Substitutions at the Interface Between an Antibody Fv and Ribosomal Protein bL12

The target is the large ribosomal subunit protein bL12 from Streptomyces antibioticus.

Target sequence: MALTQDELLAEFEGMTLIQLSEFVKAFEEKFDVTAAAAAPVVVAGGAAGGAAAEAEEEKDEFDVILTGAGDKKIQVIKVVRELTSLGLKEAKDLVDGTPKPVLEKVNKEAADKAAEALKGAGASVEVK

Starting antibody Fv, heavy and light chains: VH: QVQLVQSGAEVQKPGASVKVSCKASGYIFLDGFINWVRQATGQGLEWMGWMNLKFDIAGYAQKFQGRVTLTRNTSISTAYMELTSLRSEDTAVYYCATPRRSSGSPRTALTYWGQGTLVTVSS VL: DIQLTQSPSSLSASVGDSVTITCRASQGVETTLAWYQQRPGKVPEVLIYAASNLQSGVPSRFSGSGSGTDFTLTISSLQPEDVATYYCQKADGFYYTFGQGTRLEIK

This is the structural model for those sequences.
């Protein structure tokens, strides 16, 4: 007894975005595949974040740089999607291409919130 | 379906502040990324900033840094844009807008727009 | 930081014409560029996302192309309802910016 594509899509419409994210994660693990990604699309990375070390006393704009995903790459990808408007493929490419900025030109509070979320998922992060 | 409904028109004096609301429906509010864009009469679109509703994080265009504050009230699914030290040049229609979620290419345009809020700054 | 420059700033064309609007970015933006139509008195509406993808419900006479720094919006077989101002926008989730707009009129 097989569900049609339309019946499956109807079930997914009833799910919250969090439930759907967890389903995609379980699906990828079960079948050892990656959804909708051309994994080697690596774009020239690096925000222009040159060290303006001499002007540190009233820095009011910060970049949040993902420097590594650690052992929990899928969880880091989830947090990157939540911090940005990036889709799954773009978030995966960002995480695969570290070091990469996740946020640019945000205030200290925003940078710290984002860094804590990424570190909580197991990522290595720089705020500069 | 996603719907953004903004507060009504405002008239303010120079030096005052204005706070425009944007009530969202048709999706999970905390998954939203609300952007604010303004348009002076006969002029182009000018991006002001975005807000990540889940983390209470905002980013601002450099031009507006220090004068604009983006906030939200999650219990009523409403985002806010406050602009201070108003000048006559701030007279514009202010829009909230959000990108489509769960699309196959979510590095995408602002798909859903509020109806706009006219803010007039005059003495 | 990234500037988007549209060309031309305005144009006038006849029904049935094919018109092209260009958008040049001051730095490469890959394919993270969108096109909007704003009809007089209306809110902006998405035409094209990710440089070349047609938004659902948009007529197929609209098409987008380009990557990196040079992008085009093409309207084939111009219709009277296409009177609008057209904007390009960088939309990559980090920093958003709009081009200055291109006003299209029908002769």

Every structure and every effect described here was computed by a structure prediction model, and no binding was measured. Residues are numbered sequentially along each chain.

The first variant carried two substitutions, heavy S105E in CDR-H3 and light G93L in CDR-L3. It was predicted to bind better than the starting design and became the incumbent. Light G93 had only brushed target S85, whereas L93 lay against T84 and L86. Heavy E105 did little more than graze G87. The pose shifted, costing light D1 its salt bridge with K105 and light Y96 its hydrogen bond to S85. The added apolar surface of leucine may have outweighed those losses, though the pair was not separated.

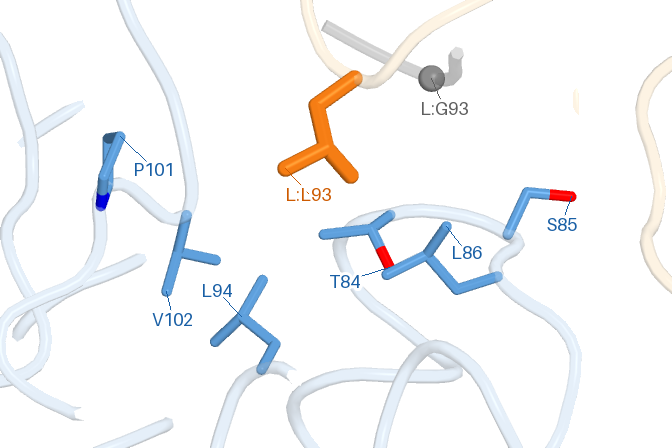
Light G93L, with the old side chain in gray, the new one in orange and target residues including T84, S85, L86 and V102 in blue. Dashes in these pictures mark polar contacts in a single prediction; the discussion ignores those that don't recur across predictions.

The next variant combined heavy N52R, in CDR-H2, with light L93F. It was predicted to destabilize the complex severely, so the incumbent stayed. Heavy N52 had hydrogen-bonded through its side chain to the backbone of target E82 and L83, and light L93 had rested on T84 and L86. The model settled on no reliable pose for the variant, so there are no new contacts to interpret. Both replacements are bulkier than the originals, which may have made them hard to accommodate.

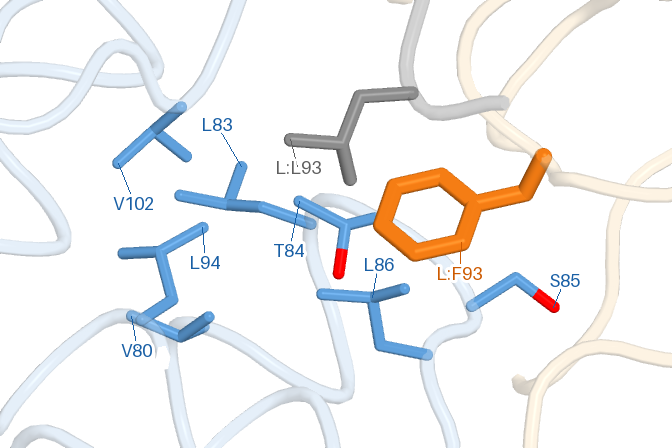
Light L93F, with the variant laid onto the earlier design's pose, near target residues L83, T84, S85, L86 and V102.

Heavy F55Y, in CDR-H2, was then paired with light F94N, in CDR-L3. This variant outperformed the incumbent in silico and replaced it. Heavy Y55 kept the packing of F55 on target E82, L83 and A117 and added a hydrogen bond to E82. Light F94 had packed on P101, L103 and E104; N94 instead packed on T84 and hydrogen-bonded to the backbone of L83 and S85. The pose moved again, and light D1 regained its salt bridge with K105. The new polar contacts plausibly helped, but the gain belongs to the pair.

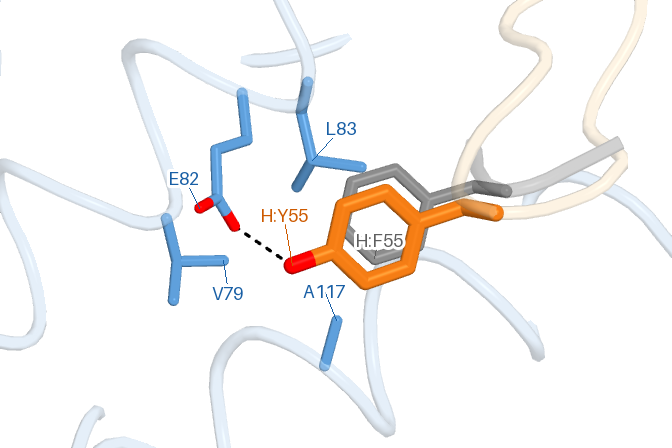
Heavy F55Y beside target residues V79, E82, L83 and A117.

The same two positions changed again in heavy Y55Q with light N94Q. The variant scored far below the incumbent, which was retained. Heavy Q55 lost the packing on E82, L83 and A117 and the hydrogen bond to E82, keeping only a backbone hydrogen bond to K113. Light Q94 merely skimmed E104. Nearby, heavy K54 lost its salt bridge with E82, and heavy D56 lost its links to K113. Glutamine has no aromatic ring to cover the surface that tyrosine had covered, a likely contributor to the drop.

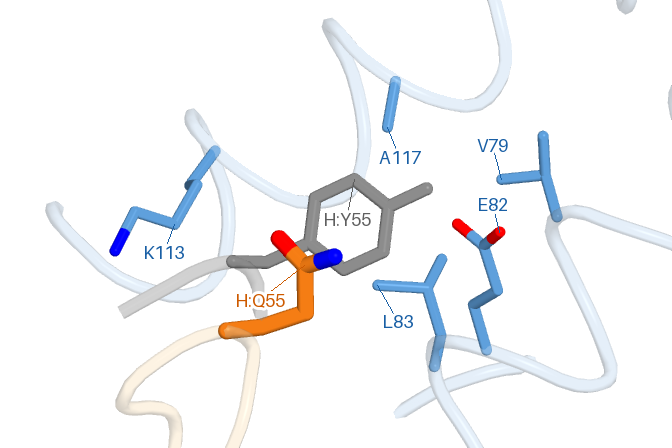
Heavy Y55Q beside target residues V79, E82, L83, K113 and A117.

A single substitution followed in CDR-L3, light Y95R. It was predicted to stabilize the complex and was carried forward. Light Y95 had packed on target E104 and hydrogen-bonded to its backbone; R95 packed on K105 instead, bringing two positive charges close together. That should be unfavorable, so the listed contacts do not account for the improvement.

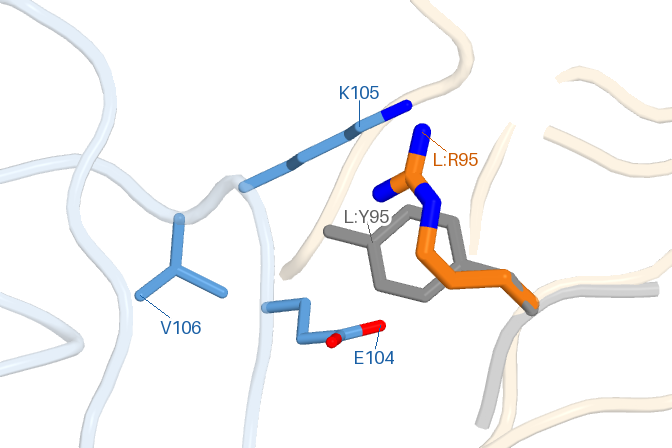
Light Y95R beside target residues E104, K105 and V106.

Four substitutions then arrived together: heavy F33I in CDR-H1, heavy L53P in CDR-H2, heavy G104D in CDR-H3 and light D92Y in CDR-L3. The variant was predicted to bind better than the incumbent and took its place. Heavy I33 kept the packing on target T84 but not on L83. P53, like L53, made no steady contact, and D104 gave up a backbone hydrogen bond with L88. Heavy W50 gained packing on V106. Light D92 had sat near E104, another acid, and Y92 removed that like-charge pairing. This relief may have contributed, but no single change can be credited.

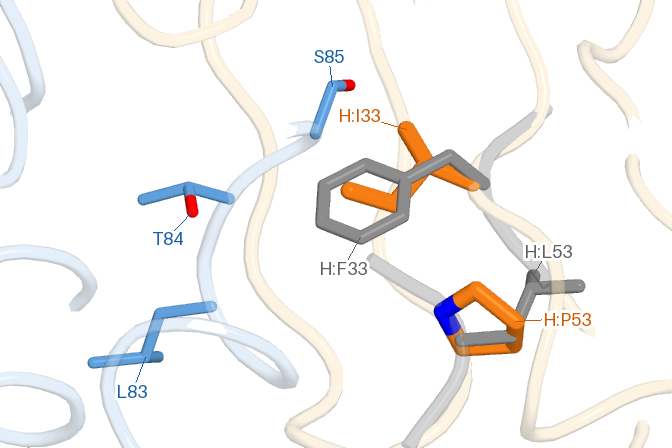
Heavy F33I and L53P, with the old binder laid onto the new pose, near target residues L83, T84 and S85.

Heavy I57F, in CDR-H2, was tested alone. It was predicted to bind worse, and the incumbent stood. Heavy I57 had packed on target A110 and K113; F57 reached further, touching L83, L103, A110, K113 and A114. Yet heavy W50 lost its packing on V106, and heavy D56 lost its salt bridge with K113. The larger ring probably disturbed its neighbors more than its extra contacts repaid.

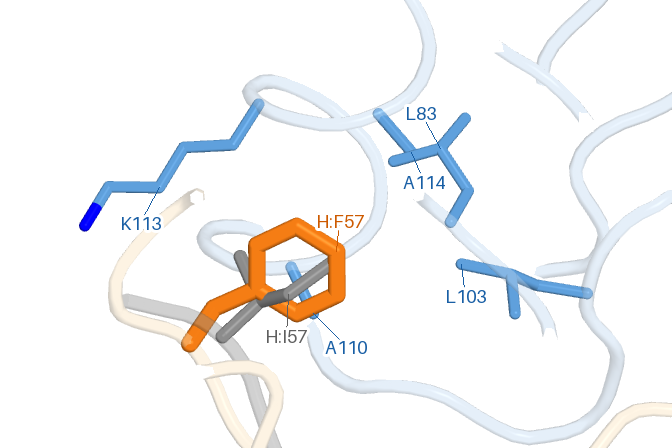
Heavy I57F beside target residues L83, L103, A110, K113 and A114.

Heavy P106Y, in CDR-H3, was also a lone substitution. It scored level with the incumbent, which was kept. P106 had packed on target E90, while Y106 held no steady contact. The proline's contact therefore seems to contribute little to the prediction.

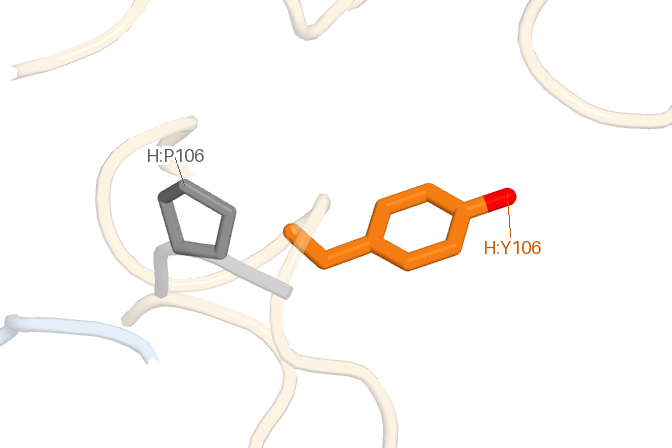
Heavy P106Y, with the old binder laid onto the new pose and no target residue close enough to be drawn.

The next variant joined heavy Y55W, D56E and D104S to light Y92R. In silico it neither gained nor lost appreciably, so the incumbent remained. Heavy W55 preserved the packing on E82, L83 and A117 but not the hydrogen bond to E82. E56 only grazed K113, losing the salt bridge that D56 had made, and S104 made only slight contact with R81 and L88. Light R92 formed a salt bridge with E104. Gains and losses may have offset one another.

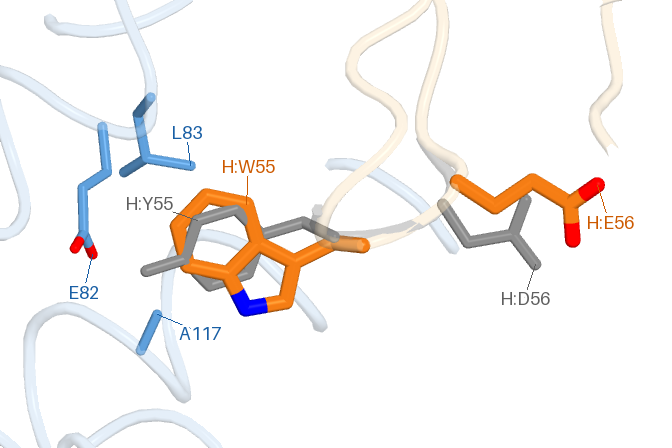
Heavy Y55W and D56E, with the old binder laid onto the new pose, near target residues E82, L83 and A117.

Two arginines entered CDR-H2 in heavy N52R with heavy Y55R. The variant was predicted to destabilize the complex strongly and was set aside. Heavy R52 still hydrogen-bonded to the backbone of E82 and now also to that of L83. Heavy R55 made a salt bridge with E82 but packed only on A117, and heavy I33 and W50 lost packing on T84 and V106. A favorable charge pair apparently did not make up for the lost aromatic surface, although N52R may share the blame.

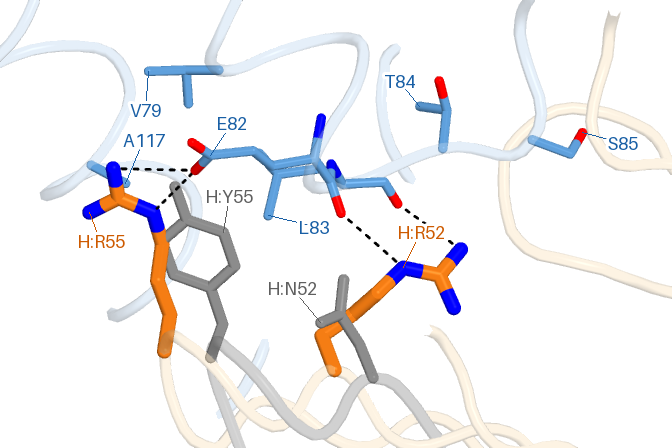
Heavy Y55R and N52R beside target residues E82, L83, T84, S85 and A117.

Light Y92K changed one CDR-L3 residue. Its predicted binding was essentially unchanged, and the incumbent was not replaced. Light Y92 had just touched P101 and E104; K92 formed a salt bridge with E104 as the pose shifted. The new charge pair brought no visible benefit, perhaps because it lies near the edge of what matters here.

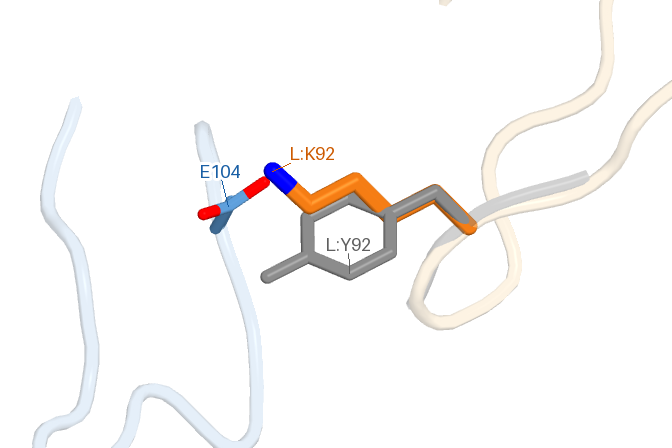
Light Y92K, with the old binder laid onto the new pose, near target residue E104.

Heavy R107P, in CDR-H3, came next, again alone. It performed on a par with the incumbent, which held its place. R107 had made only slight contact with target S85, and P107 made no steady contact. With so little to lose, a flat result is unsurprising.

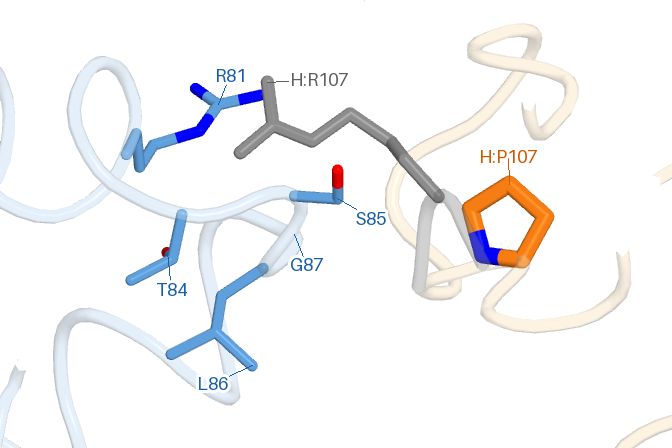
Heavy R107P near target residues R81, T84, S85, L86 and G87.

Heavy I57D was then combined with light N94D. The variant scored far below the incumbent, which was kept. Heavy I57 had packed on A110 and K113, and light N94 had packed on T84 and hydrogen-bonded to the backbone of L83 and S85. The predicted pose was too uncertain to show what replaced these contacts. Swapping an apolar side chain for a charged one beside A110 is a plausible cost, but the two changes cannot be separated.

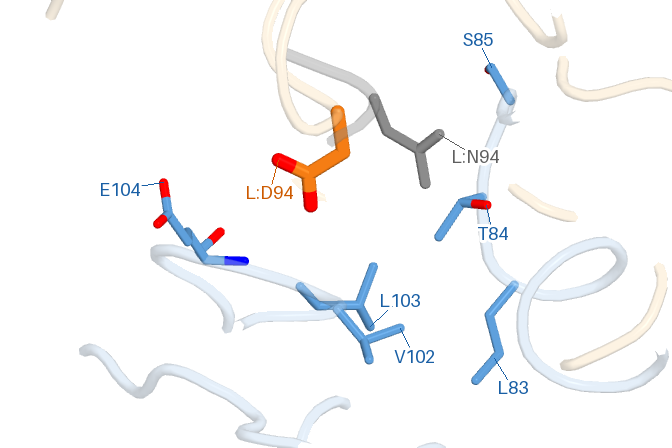
Light N94D, with the variant laid onto the earlier design's pose, near target residues L83, T84, S85 and E104.

Another variant brought together heavy N52Y, Y55S and I57R, all in CDR-H2, and light Y96D in CDR-L3. It was predicted to bind much worse and was not carried forward. The incumbent's N52 hydrogen bond, Y55 packing and I57 packing were all put at risk, while light Y96 had made no steady contact. No dependable pose emerged. Placing arginine near K113 may have added repulsion, but the damage cannot be assigned to one residue.

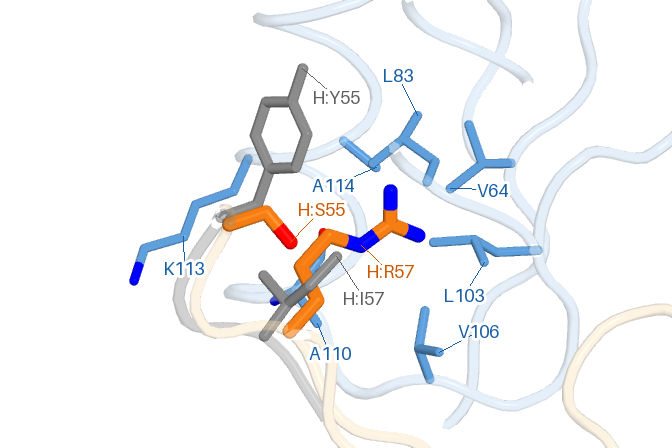
Heavy I57R and Y55S, with the variant laid onto the earlier design's pose, near target residues L83, L103, A110, K113 and A114.

Heavy Y55F was paired with heavy S103L, in CDR-H3. The variant matched the incumbent in silico, so nothing was carried forward. F55 lost the hydrogen bond to E82 but kept all the packing on E82, L83 and A117. L103 had only slight contact with R81 and L88. The aromatic surface at position 55 thus appears to matter more than the hydroxyl.

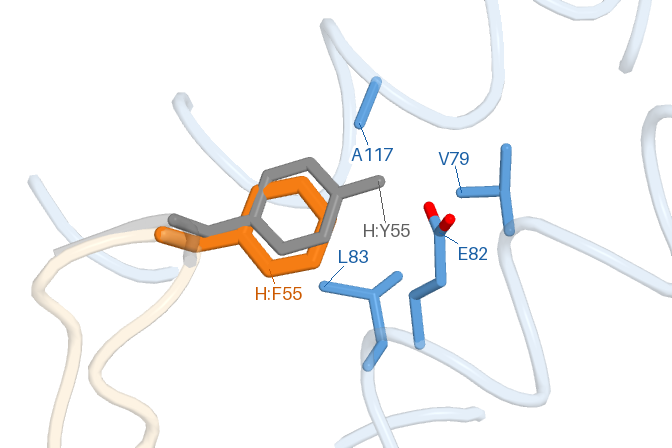
Heavy Y55F beside target residues V79, E82, L83 and A117.

Four changes followed in heavy Y55G, R101S and P106I with light L93Y. The variant was predicted to destabilize the complex greatly, and the incumbent survived. Heavy Y55 had supplied packing and a hydrogen bond, and light L93 had packed on P101, V102 and E104; heavy R101 had only skimmed R81. The model gave no trustworthy pose. Glycine offers no side chain to replace the tyrosine, a probable part of the loss.

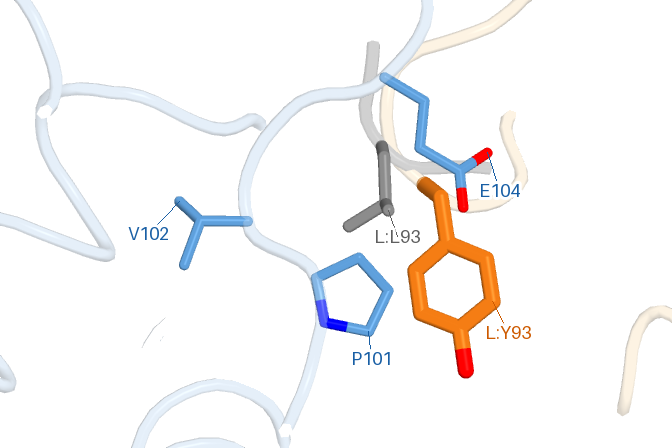
Light L93Y, with the variant laid onto the earlier design's pose, near target residues P101, V102 and E104.

Heavy Y55S was joined by heavy R107Y. This variant underperformed the incumbent in silico by a wide margin and was rejected. S55 retained only a backbone hydrogen bond to K113, losing the packing on E82, L83 and A117, and heavy W50 lost its packing on V106. Y107 touched S85 as lightly as R107 had. The small polar serine probably left the surface under position 55 uncovered.

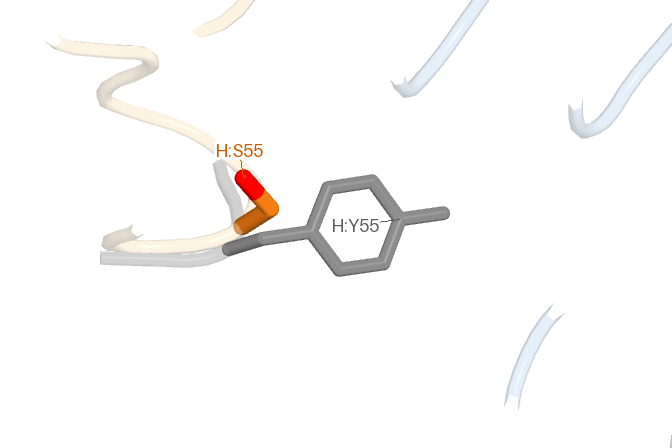
Heavy Y55S, with the old binder laid onto the new pose and no target residue close enough to be drawn.

The overall best was therefore the variant that introduced heavy I33, P53 and D104 and light Y92, on top of heavy Y55 and E105 and light L93, N94 and R95. It was predicted to bind far better than the starting design.

Final heavy and light chains: VH: QVQLVQSGAEVQKPGASVKVSCKASGYIFLDGIINWVRQATGQGLEWMGWMNPKYDIAGYAQKFQGRVTLTRNTSISTAYMELTSLRSEDTAVYYCATPRRSSDEPRTALTYWGQGTLVTVSS VL: DIQLTQSPSSLSASVGDSVTITCRASQGVETTLAWYQQRPGKVPEVLIYAASNLQSGVPSRFSGSGSGTDFTLTISSLQPEDVATYYCQKAYLNRYTFGQGTRLEIK

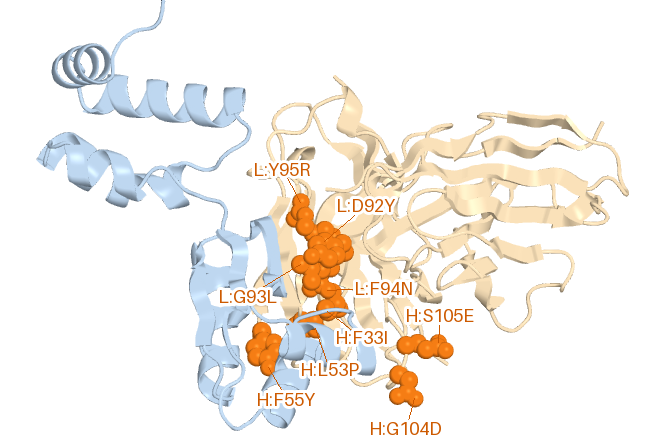
The whole final complex, with the target in pale blue, the binder in pale orange and the side chains that differ from the start shown as orange spheres.

For this face of bL12, the predictions favor an aromatic side chain at heavy 55, over target E82, L83 and A117. Tyrosine, phenylalanine and tryptophan all appeared in variants that held up, while glutamine, arginine, serine and glycine appeared only in variants that fell sharply, always alongside other changes. At heavy 57, near A110 and K113, isoleucine is favored: phenylalanine alone was worse, and aspartate and arginine occurred in failed combinations. Asparagine at heavy 52 suits the backbone of E82, and variants with arginine or tyrosine there did poorly, though never alone.

Heavy K54 and D56 offer charges complementary to E82 and K113. K54 was never varied, and one mixed variant tolerated glutamate at 56. In the light chain, leucine at 93 and asparagine at 94 are the favored choices; larger aromatics at 93, and glutamine or aspartate at 94, appeared only in failed combinations. Arginine at 95 helped by itself, for reasons the contacts leave open. Light 92 accepted tyrosine or lysine equally, and heavy 106 and 107 each tolerated a single replacement, so these positions offer freedom more than leverage. The main things to avoid are losing the aromatic surface at heavy 55 and, more tentatively, placing charge at heavy 57.